A methionine, flanked by a histidine on one side and two acidic residues on the other, marks the binding site on our target, a DUF1292 domain-containing protein from Clostridium. The binder is an antibody Fv. All structures and effects on binding are computed, and none has been tested by experiment.

Target: MTVNSVMAFRDEQGNRIEYKILDEIIVNKTGYLIMSPVNNAEAYEFYKLKFDKHMDEELLSVDDNKEIEMVKNASHLKF

Starting antibody: VH: EVQLQESGPGLVKPGGSLSLSCAASGFTVSDYDMSWVRQTPERGLEWVAYISRYGSTYYAPSTVKGRFTVSRDNAKNTLYLQMNSLTSEDTAVYYCAAGGSETSILSDYWGQGTLVTVSS VL: DIQMTQSPASLSASVGDRVTITCRASENDDYNFAWYQQKPGKSPKLLVYNDDGRAEGVPSRFSGSGSGTDFSLTISSLQPEDFATYYCQHLSVYSLTFGSGTKLEIK

This is the structural model for those sequences.
């Protein structure tokens, strides 16, 4: 387990945002990240990993409450 | 220019331990997914270990059987493989590999390989 | 664990031939795949991935194809420099399995 690193990401407007990676898990062959902005540790954000046909990864926001609960239940974190 | 260079060859007795290193240049190891792959004439290429750019580690379960640990040191820009409880079946050439971009999980870049021999 | 069955183990062909090497995965899991070339004494080199992906500098005579559990590498017109061993790879979320290899010999 090597989570808790801080990484920089770019939002869709190109703004640089630093996140703390809190967990990475696999559920039903889909990868998920749980992370929070460095300047707001109480904000949990949920992302899923998608791979395009060229095997490039992108992160997609998880906004569906049922999917979020599934990820929370599989996580090493307590909610 | 991307380059990967594994540590030099190692000889170890059965039951022993060895740590391999893979020095990277031309990219930052923490931004890329990286892996260890080994090779013998009898078994060909075998995946050993993977570390995601997010820091999670994954292992080939029937090959590693809990004996190996992949890690990286961002300050030294180096990937490591700690191998314990070695047997003669672990004798192989070990490669480190990385994707062609930060988002790729393919193995575009490979080191030259380093021979690990497990023998009495 | 995914098991990959690669065939043939060796193949002999002439310059200009069309050759096809196959792999079969033990499970149908919306697979992604890649093919690597390795010449004696050298590290593996990524060739193609999925149906239309090709690594930088790889000639267009190399192509991949996949359907269900079956994946193939085709070399449309074999060249003398294509003498090598070829490996398939199944790609799943952080589970990476290689085939046993195919040694291609050119007459």
């Amino acid at each position: 387990m090597t989570v808790n690193s801080v990484m920089a990401f770019r939002d869709e407007q190109g703004n640089r945002i630093e996140y703390k990676i809190l967990d990475e898990i696999i559920v039903n062959k889909t990868g998920y990240l749980i992370m929070s902005p460095v300047n707001n540790a109480e904000a949990y954000e949920f992302y899923k990993l998608k791979f395009d046909k060229h095997m490039d990864e992108e992160l997609l926001s998880v906004d569906d409450n049922k999917e979020i609960e599934m990820v929370k239940n599989a996580s090493h974190l307590k909610f | 220019e991307v380059q990967l260079q594994e540590s030099g060859p190692g000889l170890v007795k059965p039951g022993g331990s060895l740590s391999l290193s893979c020095a990277a240049s031309g990219f930052t190891v923490s931004d890329y997914d990286m892996s260890w792959v080994r090779q013998t004439p009898e078994r060909g290429l075998e995946w050993v270990a993977y570390i995601s750019r997010y820091g999670s580690t994954y292992y080939a379960p029937s090959t590693v059987k809990g004996r190996f640990t992949v890690s990286r040191d961002n300050a030294k820009n180096t990937l490591y493989l700690q191998m314990n409880s070695l047997t003669s079946e672990d004798t192989a050439v070990y490669y480190c590999a990385a994707g062609g971009s930060e988002t790729s999980i393919l193995s575009d870049y490979w080191g030259q390989g380093t021979l690990v021999t497990v023998s009495s | 664990d995914i098991q990959m069955t690669q065939s043939p183990a060796s193949l002999s062909a002439s310059v200009g031939d069309r050759v096809t090497i196959t792999c079969r995965a033990s499970e149908n899991d919306d697979y992604n795949f890649a093919w690597y070339q390795q010449k004696p004494g050298k590290s593996p080199k990524l060739l193609v991935y999925n149906d239309d992906g090709r690594a930088e500098g790889v000639p267009s005579r190399f192509s991949g194809s996949g359907s269900g559990t079956d994946f193939s590498l085709t070399i449309s017109s074999l060249q003398p420099e294509d003498f090598a061993t070829y490996y398939c790879q199944h790609l799943s979320v952080y589970s990476l399995t290689f085939g046993s290899g195919t040694k291609l010999e050119i007459k």

Numbering runs sequentially along each chain. Antibody residues are marked VH or VL, and unmarked residues belong to the target. Each trial mutates the template, the best design so far.

In the starting model, VH CDR-H2 meets Glu24, Glu57 and nearby hydrophobic residues. CDR-H3 runs along Met55, Asp56 and Glu57, while VL reaches Ile26, Phe51, Met55 and some lysines.

Problem: What does VH S56A/Y58F/T103L with VL D52T do in trial 1?

Solution: It is expected to reduce affinity greatly, and no reliable pose emerges. In the template, VH Ser56 hydrogen-bonds to Glu24, VH Thr103 hydrogen-bonds to Asp56, VH Tyr58 rests on Ile26 and VL Asp52 pairs with Lys53. Removing three hydroxyls and a charge together probably costs too much polar bonding.

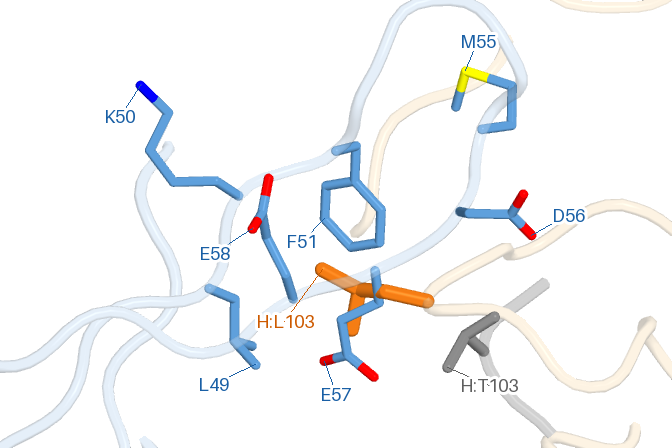
VH T103L overlaid on the template's pose near Met55, Asp56 and Glu57, with the old side chain gray, the new one orange and the target blue. Dashes in these pictures mark polar contacts in a single prediction; a bond that most other predictions lack is treated as absent in the text.

Problem: How does VH D33R/E102V, in CDR-H1 and CDR-H3, fare in trial 2?

Solution: The pair is expected to enhance affinity greatly and becomes the template. Neither position holds a stable target contact before or after. Elsewhere, VL Val93 gains Leu49, and VL Tyr94 gains Lys29 but loses its hydrogen bond to Glu24. These changes hardly explain the gain. Possibly, shedding two acids and adding an arginine eases repulsion from Glu24, Asp56 and Glu57.

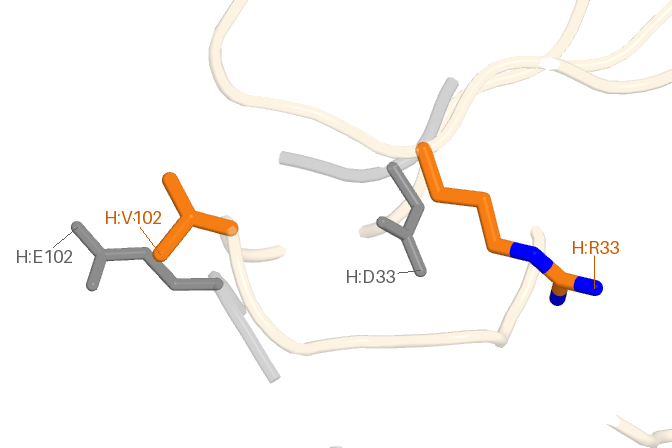
VH D33R/E102V, with no target residue near enough to draw.

Problem: Trial 3 combines VH Y54K/T103K with VL D29E/L91I. What follows?

Solution: A large drop in affinity is expected, and the model finds no dependable pose. In the template, VH Tyr54 lies against Met7, Ile21, Glu24, Leu33 and Leu49 and hydrogen-bonds to Glu57. Lysine may suit that largely hydrophobic patch poorly, despite the acids nearby. The contacts of VH Thr103 with Asp56, VL Asp29 with Lys29 and VL Leu91 with Met55 are also at stake.

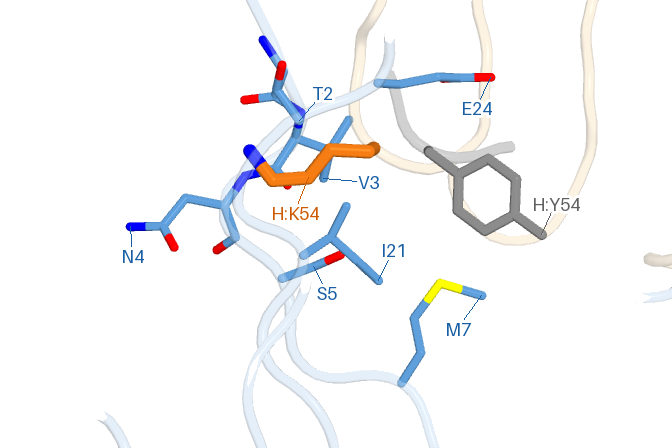
VH Y54K overlaid on the template's pose near Met7, Ile21 and Glu24.

Problem: What about VH Y54Q with VL F33M in trial 4?

Solution: These too are expected to reduce affinity sharply, leaving the pose uncertain. VL Phe33 has no lasting target contact, so suspicion falls on VH Tyr54: glutamine can hydrogen-bond but lacks a broad ring for packing. An effect on the shape of CDR-L1 remains possible.

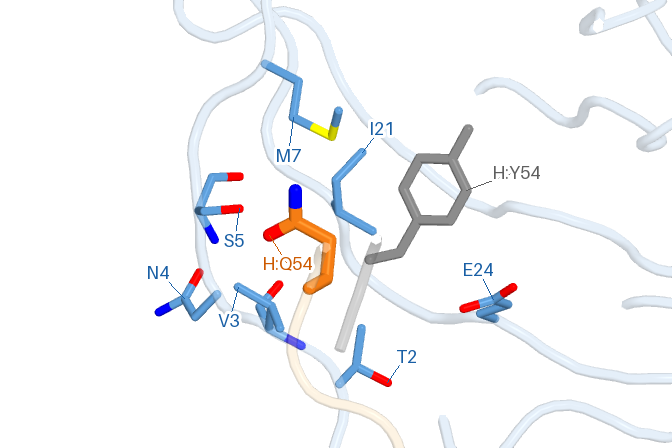
VH Y54Q overlaid on the template's pose near Met7, Ile21 and Glu24.

Problem: What happens with VH S56I/S101H/I105R/L106V in trial 5?

Solution: Affinity is expected to fall. The pose shifts, and VH His101 gains packing on His54 and hydrogen bonds to Asp56. However, VH Ile56 gives up the Glu24 hydrogen bond for contact with Leu33, and VH Ser52 loses Glu24 too. VH Arg105 and VH Val106 abandon the packing around Phe51 and Met55, and the backbone bond to Met55 disappears. These losses apparently outweigh the gains.

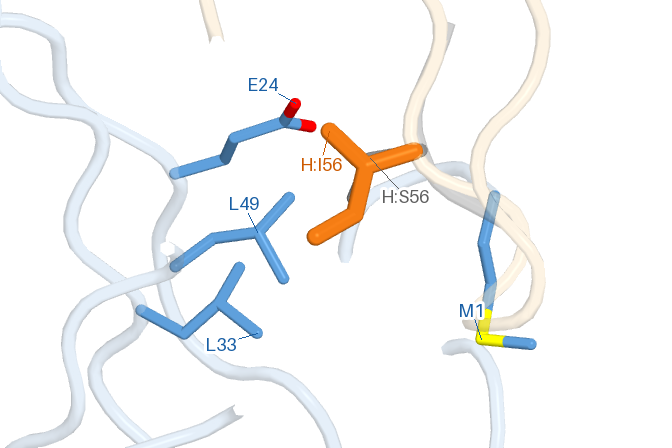
VH S56I near Glu24, Leu33 and Leu49, with the template overlaid on the new pose.

Problem: Where does VH Y54L/G55T/S101L with VL Y49F lead in trial 6?

Solution: Much lower affinity is expected. In a shifted pose, VH Leu54 keeps only Met7 and Glu57 and cannot hydrogen-bond through its side chain, suggesting that hydrophobicity alone is insufficient. VH Thr55 finds no partner, VH Leu101 meets His54, and VL Phe49 trades His54 for Lys53. The hydrogen bonds from VH Ser52 to Glu24 and VH Thr103 to Asp56 also vanish.

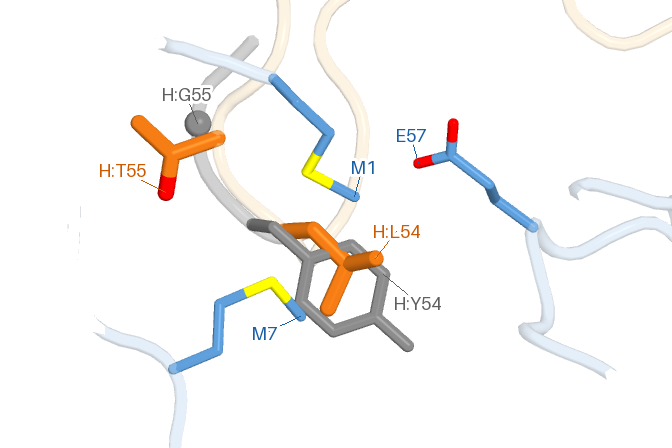
VH Y54L/G55T near Met1, Met7 and Glu57, with the template overlaid on the new pose.

Problem: Trial 7 introduces VH Y32R/S107L and VL N32Y/L96F. How does it compare?

Solution: This set is expected to enhance affinity and becomes the template. VL Asn32 touched only Met55, whereas VL Tyr32 packs against both Phe51 and Met55 and hydrogen-bonds to the Phe51 backbone. The other mutated positions make no stable target contact. VL Leu91 lets go of Met55, but VH Arg33 now meets Phe51 and forms a salt bridge with Glu57, while VL Asp30 pairs with Lys50. The tyrosine is a plausible contributor, although no trial isolates it.

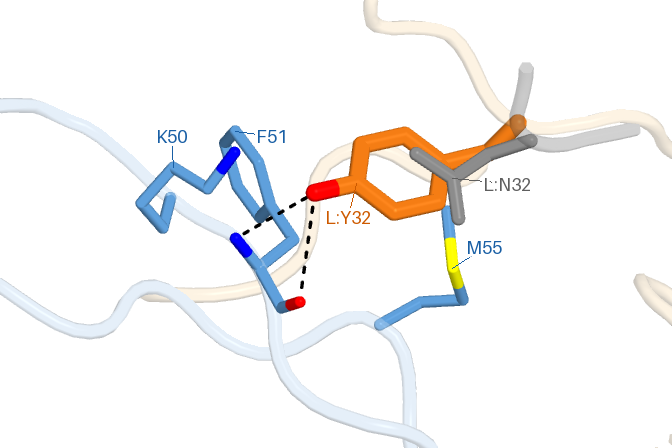
VL N32Y beside Lys50, Phe51 and Met55.

Problem: What comes of VH R33Q/T103S/I105P with VL Y32L in trial 8?

Solution: The combination is expected to reduce affinity severely, with no trustworthy pose. Glutamine lacks the charge VH Arg33 offers Glu57, serine lacks the methyl of VH Thr103, and leucine lacks the ring and hydroxyl of VL Tyr32. Proline has no backbone NH, which may break the bond between VH Ile105 and Met55. Any of these could matter.

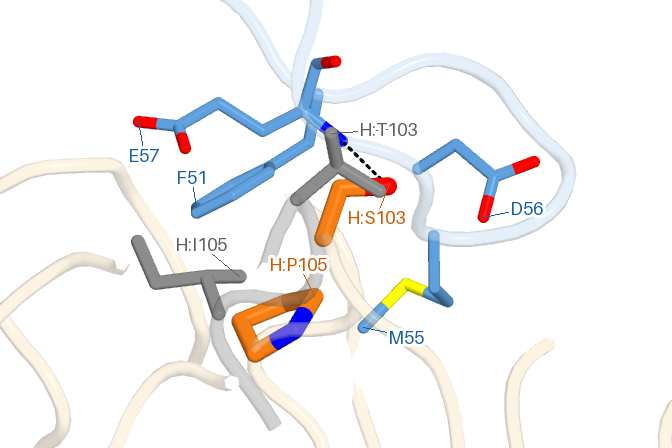
VH T103S/I105P beside Phe51, Met55, Asp56 and Glu57.

Problem: How does the template respond to VH R33L/Y58F in trial 9?

Solution: Expected affinity drops steeply. VH Leu33 touches Glu57, but the salt bridge and Phe51 contact are gone. The pose moves, and VH Phe58 adds Gly31 and Leu49 to its Ile26 contact, while VH Ser52 loses Glu24 and VH Tyr54 loses Ile21 and Glu24. The arginine may help hold the whole arrangement in place.

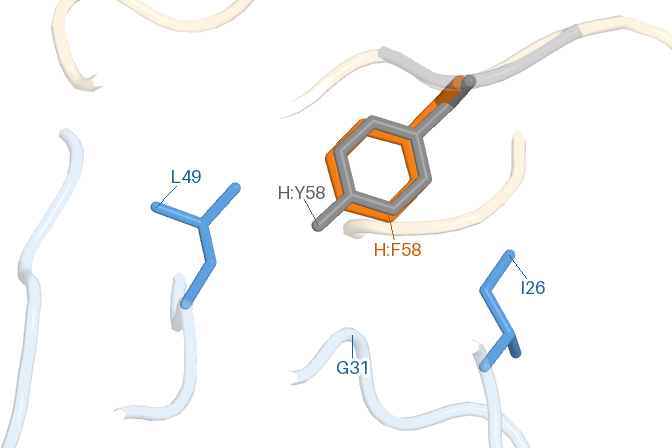
VH Y58F near Ile26, Gly31 and Leu49, with the template overlaid on the new pose.

Problem: What is the effect of VH R33S/Y54S in trial 10?

Solution: A major loss of affinity is expected, and no convincing pose is found. Both original side chains engage Glu57 and cover hydrophobic surface. Serines are probably too short for either job.

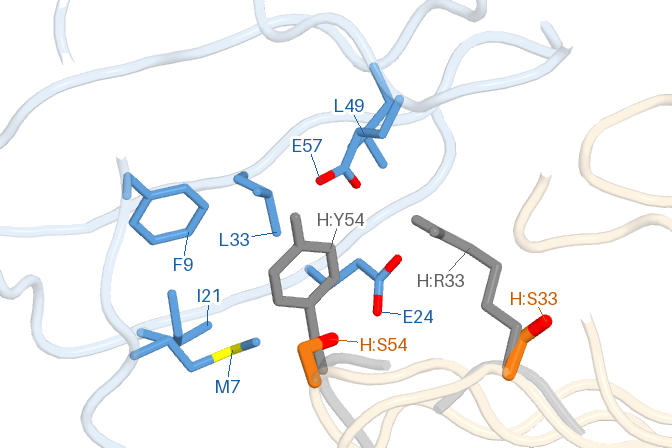
VH R33S/Y54S overlaid on the template's pose near Met7, Glu24, Leu33 and Glu57.

Problem: Trial 11 brings VH R33W/Y58W and VL D30I/Y94V. What results?

Solution: They are expected to reduce affinity. VH Trp33 packs on Leu49 and Phe51, VH Trp58 keeps Ile26, and VL Val94 keeps Ile26 and Lys29. Yet the salt bridges from VH Arg33 to Glu57 and VL Asp30 to Lys50 are lost. Preserved packing and new hydrogen bonds elsewhere seem unable to replace them.

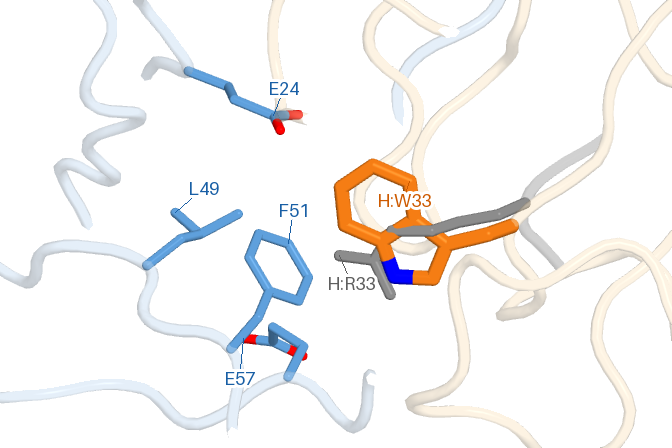
VH R33W near Leu49, Phe51 and Glu57.

Problem: What does VH D31V/G55Y/S56R with VL Y94S do in trial 12?

Solution: Affinity is expected to decline heavily. VH Val31 settles onto Met7, VH Tyr55 only grazes Met1 and Ser5, and VL Ser94 keeps Ile26 but loses Lys29. VH Arg56 bonds to the backbone of Glu24 without forming a salt bridge. The contacts do not account for so large a loss, though replacing glycine may strain CDR-H2.

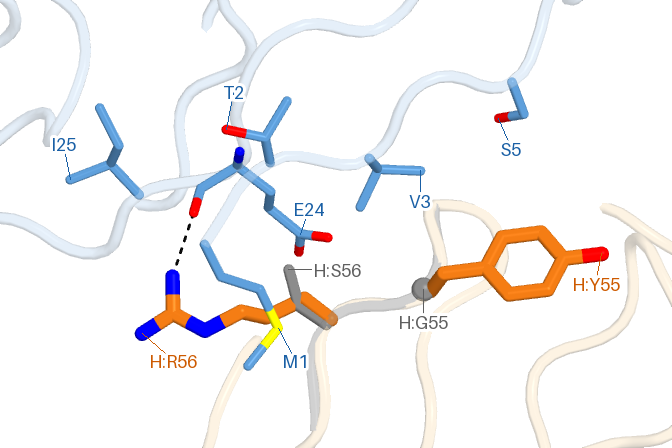
VH G55Y/S56R near Met1, Ser5 and Glu24.

Problem: How does VH T103H with the framework mutation VL Y49Q perform in trial 13?

Solution: The pair is expected to reduce affinity. VH His103 retains the backbone bond to Glu57 but loses packing there and the hydrogen bond to Asp56. VL Gln49 only brushes His54 and Met55, which the tyrosine covered. Either loss could be responsible.

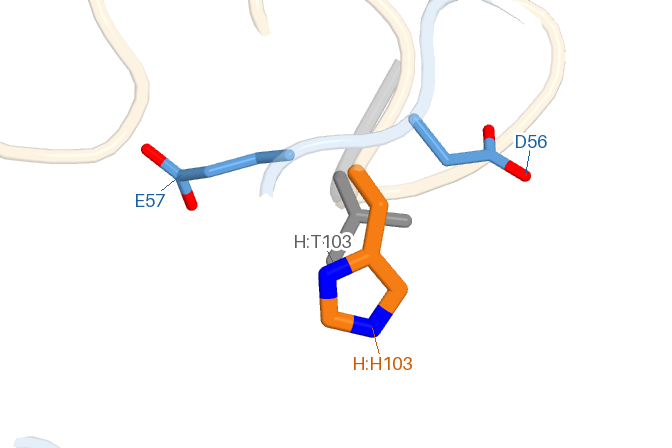
VH T103H beside Asp56 and Glu57.

Problem: What does VH Y58L/S104R change in trial 14?

Solution: Expected affinity stays about the same, and the template is kept. VH Leu58 loses Ile26, while VH Arg104 hydrogen-bonds to the His54 backbone, where serine had only skimmed Met55 and Asp56. VL Leu91 also regains Met55. The changes may cancel, or each may matter little.

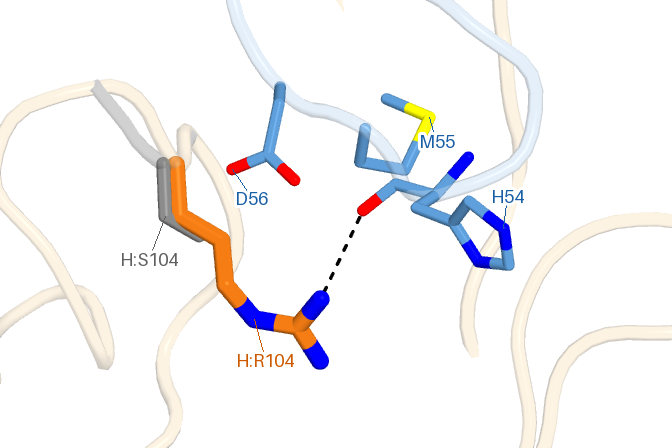
VH S104R beside His54, Met55 and Asp56.

Problem: Trial 15 joins VH T103S with VL Y32W/Y49W/V93K. What happens?

Solution: It is expected to reduce affinity greatly, and no pose can be assigned reliably. The tryptophans may crowd Met55, which both tyrosines touch, while lysine puts a charge where VL Val93 meets Ile26 and Phe51. Serine again trims VH Thr103. These effects cannot be separated.

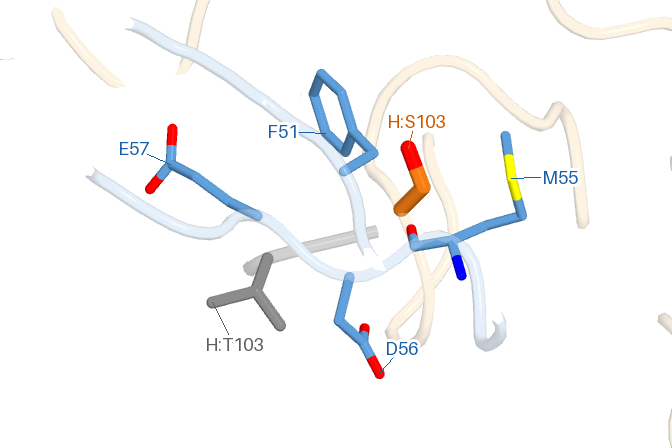
VH T103S overlaid on the template's pose near Met55, Asp56 and Glu57.

The best design is the template from trial 7, carrying VH Y32R/D33R/E102V/S107L and VL N32Y/L96F. Its interface is modeled with confidence, and its expected affinity is far above that of the starting antibody.

Final antibody: VH: EVQLQESGPGLVKPGGSLSLSCAASGFTVSDRRMSWVRQTPERGLEWVAYISRYGSTYYAPSTVKGRFTVSRDNAKNTLYLQMNSLTSEDTAVYYCAAGGSVTSILLDYWGQGTLVTVSS VL: DIQMTQSPASLSASVGDRVTITCRASENDDYYFAWYQQKPGKSPKLLVYNDDGRAEGVPSRFSGSGSGTDFSLTISSLQPEDFATYYCQHLSVYSFTFGSGTKLEIK

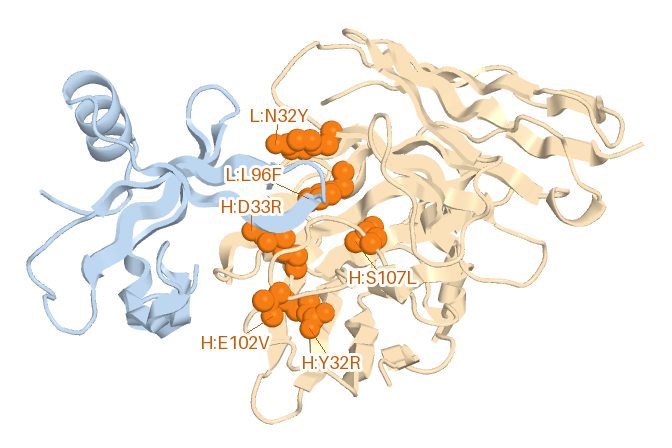
The final complex, with the target pale blue, the antibody pale orange and the mutated side chains as orange spheres.

Every trial changes several residues, so advice on single positions is inferred. Around Phe51 and Met55, the predictions favor hydrophobic and aromatic cover from VH Ile105, VH Leu106, VL Tyr32, VL Tyr49 and VL Val93. The patch around Met7, Ile21 and Leu33 appears to want a ring that can also hydrogen-bond to Glu57, as VH Tyr54 does.

The target's acids are best met by small hydroxyl side chains, with VH Ser52 and VH Ser56 at Glu24 and VH Thr103 at Asp56, and by VH Arg33 and VH Arg53 at Glu57. Its Lys29 and Lys50 pair with the acidic VL Glu27 and VL Asp30.

The predictions argue against restoring the acids at VH positions 33 and 102, replacing VH Tyr54 or VH Thr103, disturbing the backbone bonds from CDR-H3 to Met55 and Glu57, and trading salt bridges for hydrophobic bulk.